# Designing a minibinder against a DDE-type integrase

A methionine, flexible and hydrophobic, lies on a strand of the target, a DDE-type integrase/transposase/recombinase from Flavobacteriaceae. An 89-residue minibinder covers it and neighbouring strands, chiefly with helices 3 and 4. All structures and binding effects here are model predictions, so experiments might disagree.

Target: MTRVKQPLETPKVLNECWSMDFMSDLLTDGRKVRVFNVLDDCNRKAIAIEAGLRYPTRAVMETLENLKQEIGTPKYIRSDNGSEFISKTFVNWCEKNFIEIKYT

Starting binder: DKKKLKKLAKKFKDLMEKNGLSSPADKFFDSLMKASPKGDVKAIMRVGLKFIVTVYDNVFKNKKDKKEGEEAFEKITKLALRITKAILQ

In silico complex, binder last:
Amino acid sequence: MTRVKQPLETPKVLNECWSMDFMSDLLTDGRKVRVFNVLDDCNRKAIAIEAGLRYPTRAVMETLENLKQEIGTPKYIRSDNGSEFISKTFVNWCEKNFIEIKYT
Amino acid sequence: DKKKLKKLAKKFKDLMEKNGLSSPADKFFDSLMKASPKGDVKAIMRVGLKFIVTVYDNVFKNKKDKKEGEEAFEKITKLALRITKAILQ
């Protein structure tokens, strides 16, 4: 039996688990630029990539709310244990939407 | 979809030319093509991030109109990240 390569026959469906992460770098004037990304673990596609000079919790929540309106919410969100992802605002939003957070 | 990526790339190149940044645009695409075969999400995202830094140096160093610089930076950054996202799909 050869391996199934079609997305619909993988162990996961779309919008089951999202992975979130930040990357950052320094601008020449010393300010930090941050890139926030959300990947769907099923197909490893980036469903959100956003940049900002600070990208606080409020910006993270706006990105997630936009995704909710466009494609819905996942069952699980995987993230690093960064301060943005342990905030009360993020945790409460996940509870309201029945999302389990998986810290890596 | 290659057709969507070509449309995004044309829109991006036109915007970069308008802002006098054609060489950085070409370098961005070269770096993306070099990183893309490896499939490493972090490597591809790093190319996008490094490009944003490059645009900032060129757009905000010219302080003739801070608001125009901010608008150009935001538009360029948005398109660059949409291209980066398309490469990751």
């Amino acid at each position: 039996m050869t391996r199934v390569k079609q997305p619909l026959e993988t162990p996961k469906v779309l919008n089951e688990c999202w992975s979130m992460d930040f990357m950052s770098d320094l601008l020449t004037d010393g300010r930090k630029v941050r890139v926030f990304n959300v990947l769907d673990d099923c197909n490893r596609k980036a469903i959100a990539i956003e940049a900002g000079l600070r990208y606080p919790t409020r910006a993270v929540m706006e990105t997630l709310e936009n995704l909710k309106q466009e494609i819905g919410t996942p069952k699980y969100i995987r993230s690093d244990n960064g301060s943005e992802f342990i905030s009360k605002t993020f945790v409460n939003w996940c509870e309201k939407n029945f999302i389990e957070i998986k810290y890596t | 979809d290659k057709k969507k990526l070509k449309k995004l790339a044309k829109k991006f190149k036109d915007l970069m030319e308008k802002n006098g940044l054609s060489s950085p645009a070409d370098k961005f695409f070269d770096s993306l093509m070099k990183a893309s075969p490896k499939g490493d999400v972090k490597a591809i995202m790093r190319v996008g991030l490094k490009f944003i830094v490059t645009v900032y140096d060129n757009v905000f160093k010219n302080k003739k109109d801070k608001k125009e610089g901010e608008e150009a930076f935001e538009k360029i950054t948005k398109l660059a990240l949409r291209i980066t996202k398309a490469i990751l799909q």

That methionine is the target's Met23. Each mutant is made from the incumbent, the best binder so far, and compared with it. Mutations are inherited only when a mutant takes its place.

## The tail and helix 3

What does Q89L do at the binder's C terminus?

Prediction: a loss. Leucine touches target Lys45 just as glutamine does, so giving up a polar side chain buys no new partner.

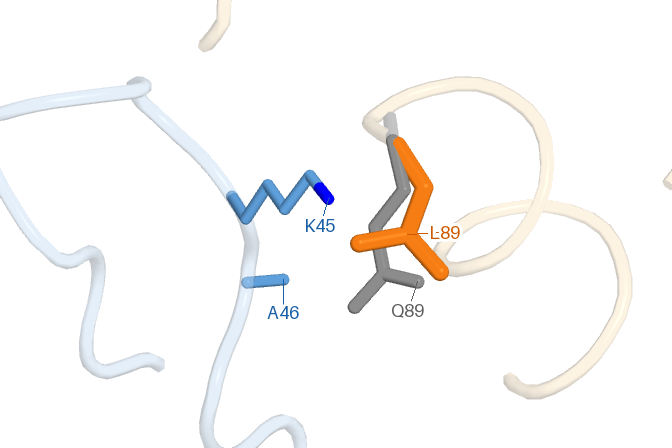
Q89L beside target Lys45 and Ala46, with the old side chain gray, the new one orange and target residues blue. Here and below, any dashes link polar atoms that lie close in one sampled model; the description keeps to bonds found in a majority of the models.

How does V53F, in helix 3, fare?

Prediction: a large loss. Valine rests against target Asp25 and Leu27, whereas the mutant cannot be placed reliably. The ring may be too bulky for that space.

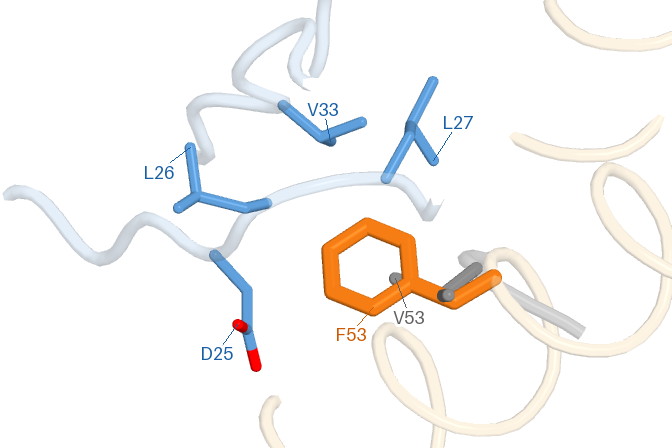
V53F with target Asp25, Leu26, Leu27 and Val33.

What about K3I, D57P and E74F, in helices 1, 3 and 4?

Prediction: a gain, making this the incumbent. Binder Phe74 reaches target Leu53, a hydrophobic partner that glutamate leaves unused. Pro57 still touches target Thr28 but lacks aspartate's hydrogen bond, and position 3 stays off the interface. Binder Glu70 also gains a salt bridge to target Arg31. No mutation can claim the gain alone.

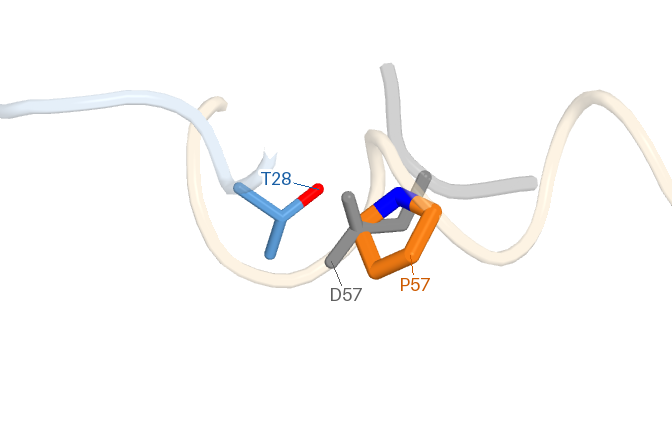
D57P beside target Thr28.

What follows from L49F in helix 3 with F73L in helix 4?

Prediction: much lower affinity. In the incumbent, Leu49 nestles among target Met23, Ser24, Asp25 and Val33, and Phe73 meets target Leu27. The mutant has no dependable pose. Crowding at 49 or a gap at 73 could be responsible.

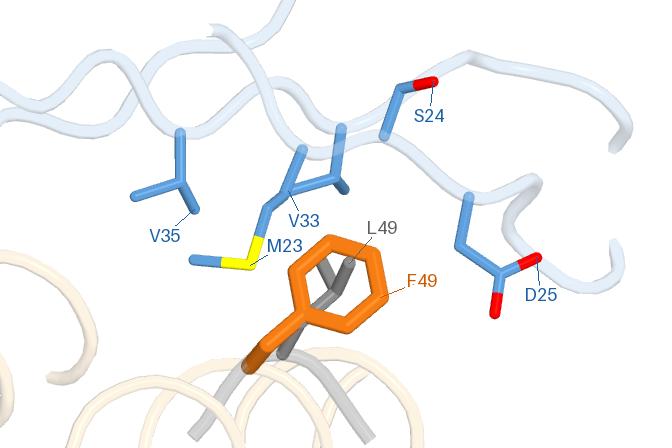
L49F among target Met23, Ser24, Asp25, Val33 and Val35.

## Across the target's strands

Does it matter if helix 3 takes V41T and helix 4 takes L81Q?

Prediction: the pair is expected to hurt. Thr41 keeps valine's contact with target Leu39. Gln81 touches target Ile49 and Glu50 as well as Ala51, leucine's partner. Wider contact need not be better: partly burying a polar amide may cost more than it returns, though the two mutations are not separated.

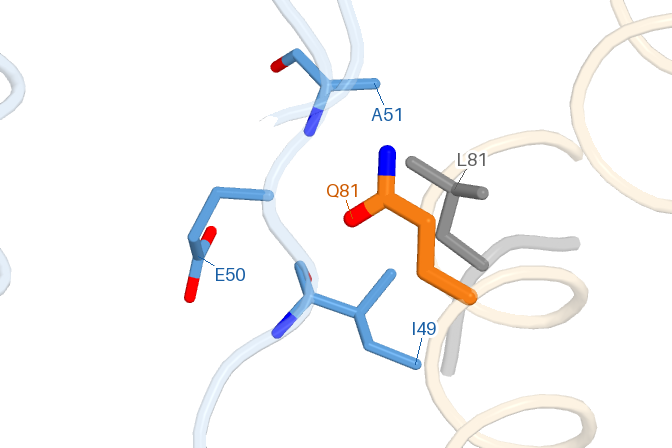
L81Q beside target Ile49, Glu50 and Ala51.

How do L49I and P57L in helix 3 combine with L81H in helix 4?

Prediction: severely damaging. The original residues meet the target at the Met23 strand, Thr28 and Ala51, respectively, but the mutant has no trustworthy placement. Isoleucine branches closer to the backbone than leucine and may fit poorly, although either companion could be at fault.

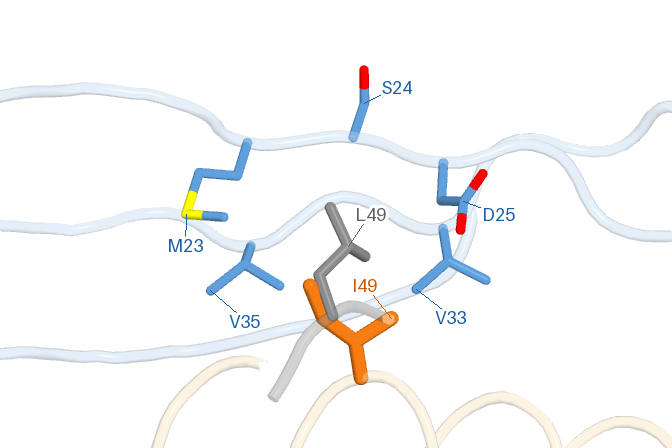
L49I among target Met23, Ser24, Asp25, Val33 and Val35.

What happens with M16T in helix 1 and K85L in helix 4?

Prediction: weaker binding. Leu85 adds target Ala46 and Ala48 to lysine's partners, Ile47 and Ile49, while binder Gln89 trades a hydrogen bond to target Ala46 for one to Lys45. These contacts do not explain the loss. Position 16 stays away from the target, so an effect on the binder's fold is possible.

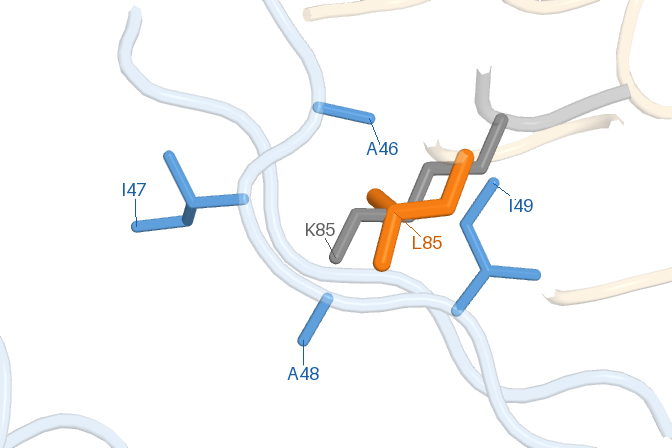
K85L along target Ala46, Ile47, Ala48 and Ile49.

And K42I alone, early in helix 3?

Prediction: a large loss. Lysine only grazes target Asp21 and Met23, yet without it the complex cannot be modelled with confidence. A positive charge probably suits this acidic neighbourhood better than a branched hydrocarbon does.

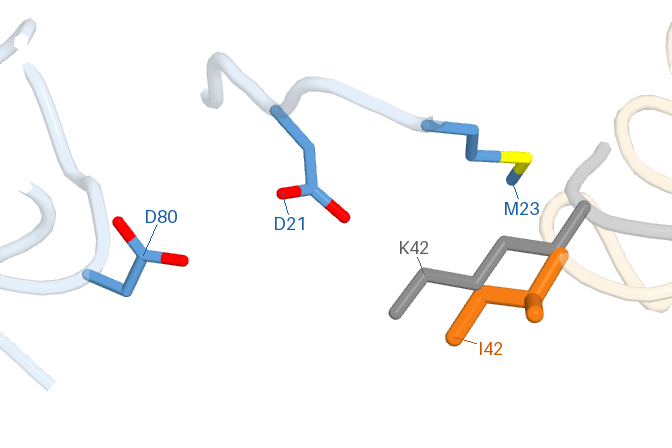
K42I near target Asp21, Met23 and Asp80.

## Helix 4 and the middle of helix 3

Where does F74Q, in helix 4, leave the binder?

Prediction: affinity is lower. Phenylalanine leans on target Leu53, while glutamine finds no lasting partner. This single mutation supports the idea that the ring's hydrophobic contact is useful.

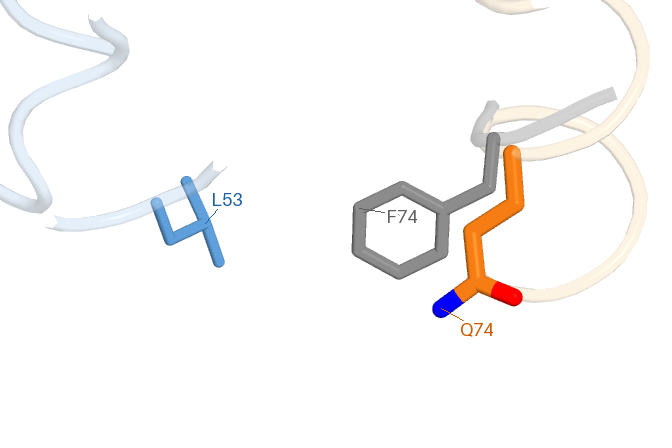
F74Q beside target Leu53.

What if L49F is paired with L88W, at the end of helix 4?

Prediction: binding weakens sharply. Leu49 normally sits over the target's Met23 strand and Leu88 against target Ala46; with both enlarged, no convincing pose emerges. A second loss involving L49F casts suspicion on it without isolating it.

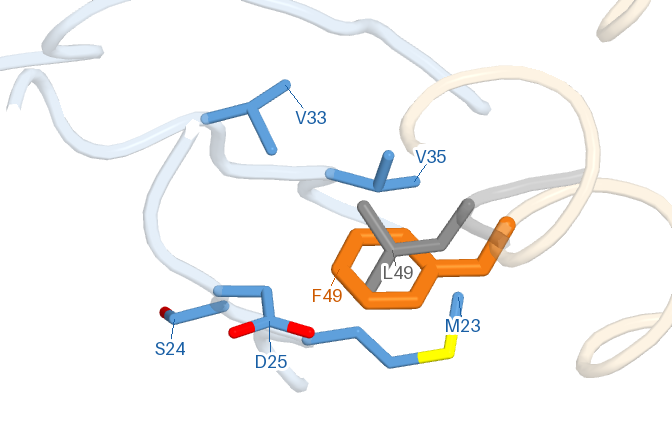
L49F with target Met23, Ser24, Asp25, Val33 and Val35.

What does L49R do by itself?

Prediction: highly damaging, with the binder's position left uncertain. Target Asp25 might seem a partner for arginine, but leucine also touches target Met23 and Val33. A long, charged side chain probably cannot settle into that partly hydrophobic space.

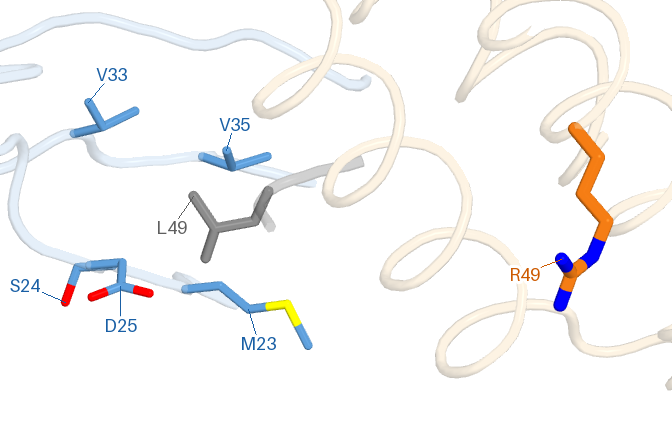
L49R, laid onto the earlier design's pose, with target Met23, Ser24, Asp25, Val33 and Val35.

How does F73W, in helix 4, compare?

Prediction: advantageous, and it becomes the incumbent. Tryptophan keeps phenylalanine's contact with target Leu27 and extends to target Leu53. Its larger ring system plausibly covers more hydrophobic surface by spanning the two leucines.

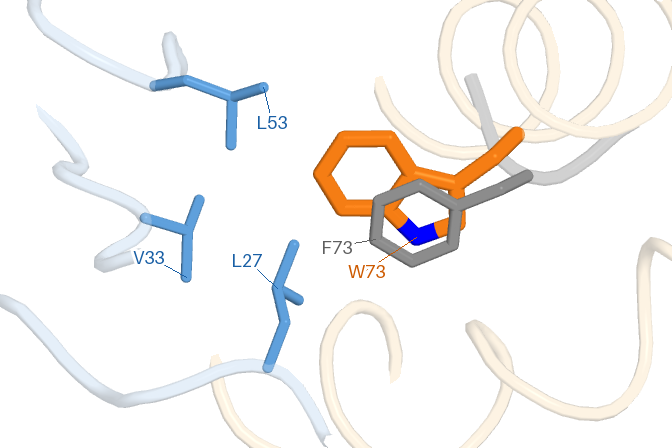
F73W with target Leu27, Val33 and Leu53.

## The Asp29 loop and the tail

What comes of Y56E in helix 3 with Q89D in the tail?

Prediction: a loss. Tyrosine touches target Leu27 and Asp29 and hydrogen-bonds to Asp29 and Arg31. Glutamate keeps Leu27 and forms a salt bridge with Arg31, but leaves Asp29, and binder Pro57 slips off target Thr28. Position 89 shifts its hydrogen bond from target Ala46 to Lys45. The salt bridge apparently cannot offset the other changes.

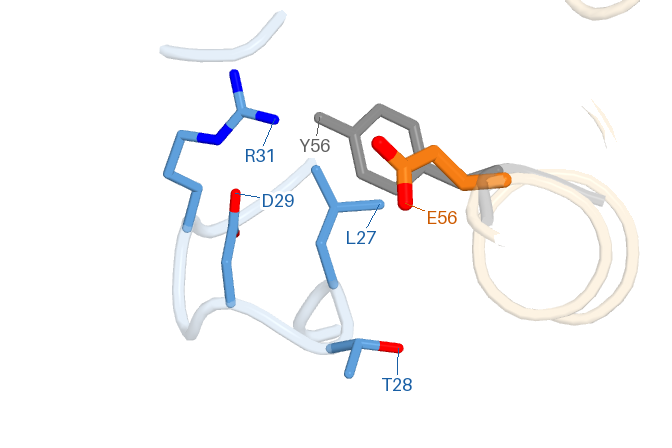
Y56E with target Leu27, Thr28, Asp29 and Arg31.

What about E70K, T84S and K85R, all in helix 4?

Prediction: much lower affinity. Position 70 loses its salt bridge to target Arg31, and 84 its faint contact with target Ile49. Lys85 lies along target residues 47 to 49 and hydrogen-bonds to Ile47's backbone, whereas Arg85 merely brushes target Leu39. Binder Tyr56 and Pro57 also leave target Asp29 and Thr28, suggesting that the whole binder shifts.

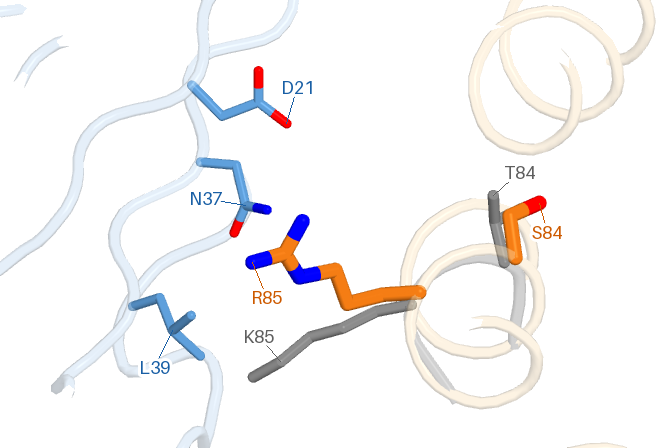
K85R and T84S near target Asp21, Asn37 and Leu39, with the old binder laid onto the new pose.

What is the effect of Y56F, which removes only a hydroxyl?

Prediction: tolerated, with essentially no change, so the incumbent keeps tyrosine. The hydrogen bonds to target Asp29 and Arg31 vanish, but the ring still lies against target Leu27 and Asp29. The ring therefore seems to matter more than the hydroxyl.

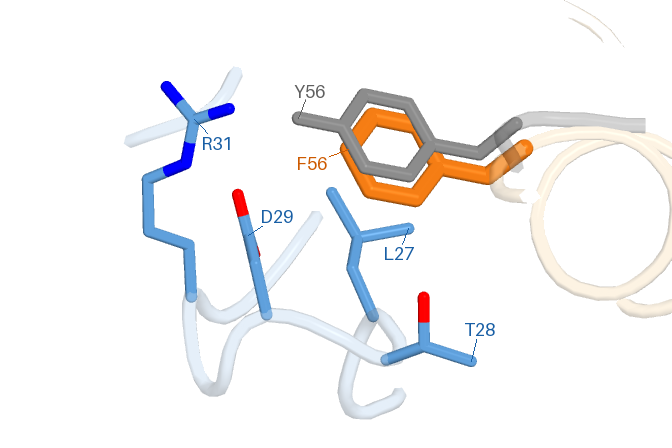
Y56F with target Leu27, Thr28, Asp29 and Arg31.

How do E70V and L88E, both in helix 4, fare together?

Prediction: they are expected to hurt. Glu88 exchanges leucine's nonpolar contact with target Ala46 for a hydrogen bond to its backbone, and touches target Lys45. Val70 cannot pair with target Arg31, and binder Tyr56 lets go of target Asp29. Both mutants lacking Glu70 lose ground, hinting that its salt bridge steadies this edge.

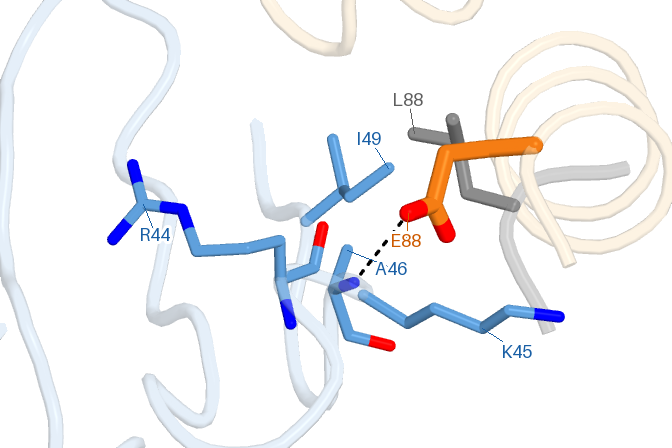
L88E with target Arg44, Lys45, Ala46 and Ile49.

## The start of helix 3

What happens when V41T comes with M45I?

Prediction: a gain, giving a new incumbent. Thr41 keeps valine's contact with target Leu39 and hydrogen-bonds to the backbone of target Arg44, which valine's side chain cannot do. Ile45 retains methionine's partners, target Met23, Asn37 and Ile49. Binder Lys42 gains contact with target Met23 and a salt bridge to Asp80, though Leu88 leaves target Ala46. V41T also appears in an earlier losing pair, so its own contribution remains uncertain.

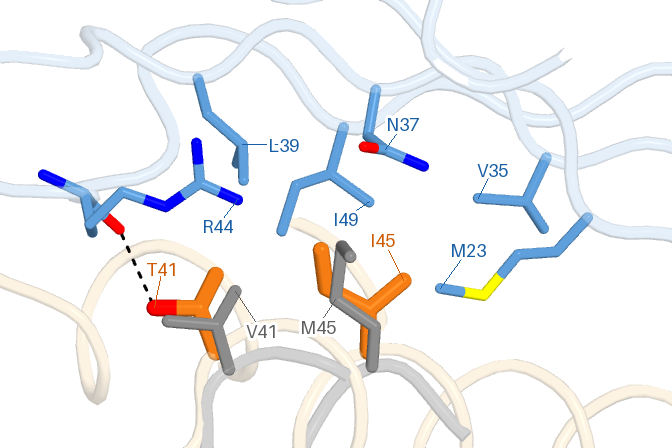
M45I and V41T with target Met23, Val35, Asn37, Leu39, Arg44 and Ile49.

What of K42R with Y56V, toward opposite ends of helix 3?

Prediction: weaker binding. Lysine forms salt bridges with target Asp21 and Asp80; arginine keeps the Asp21 bridge and the Met23 contact but loses Asp80 and Leu39. Valine, presumably too short, misses all of tyrosine's partners, and binder Pro57 leaves target Thr28. Either mutation could account for the loss.

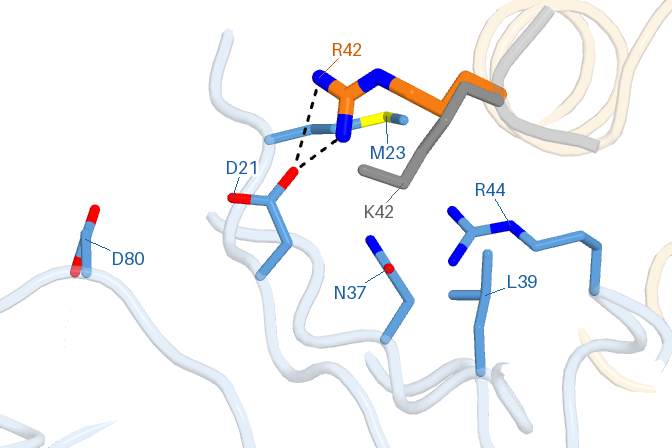
K42R with target Asp21, Met23, Asn37, Leu39, Arg44 and Asp80.

## The whole interface

The best design carries K3I, V41T, M45I, D57P, F73W and E74F. Its predicted binding is far stronger than the starting binder's, and its interface is modelled with confidence.

Final binder: DKIKLKKLAKKFKDLMEKNGLSSPADKFFDSLMKASPKGDTKAIIRVGLKFIVTVYPNVFKNKKDKKEGEEAWFKITKLALRITKAILQ

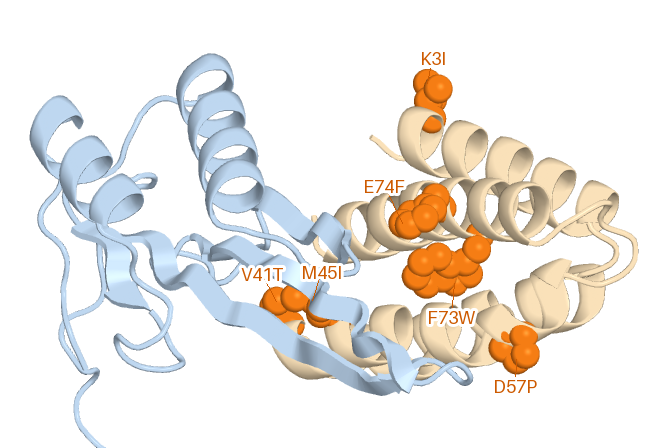
The final complex, with the target pale blue, the binder pale orange and side chains that differ from the start as orange spheres.

What does this target want? At the centre, the predictions favor modest aliphatic side chains: binder Ile45 and Leu49 over target Met23, with Val53 against target Asp25. They favor large aromatics beside these, with binder Trp73 spanning target Leu27, Val33 and Leu53, and Phe74 also covering Leu53. At binder position 56, tyrosine and phenylalanine serve about equally.

Around the edges, they favor binder Lys42 between target Asp21 and Asp80. On evidence from combined mutations, they also favor binder Glu70 facing target Arg31, Leu81 against target Ile49 and Ala51, and Thr41 and Lys85 hydrogen-bonding to the target's backbone. Glutamine is preferred to leucine at binder position 89.

The predictions argue against arginine at binder position 49, phenylalanine at 53, isoleucine at 42 and glutamine at 74. Every mutant that replaces binder Leu49 is predicted to bind far more weakly, so that leucine is best left alone.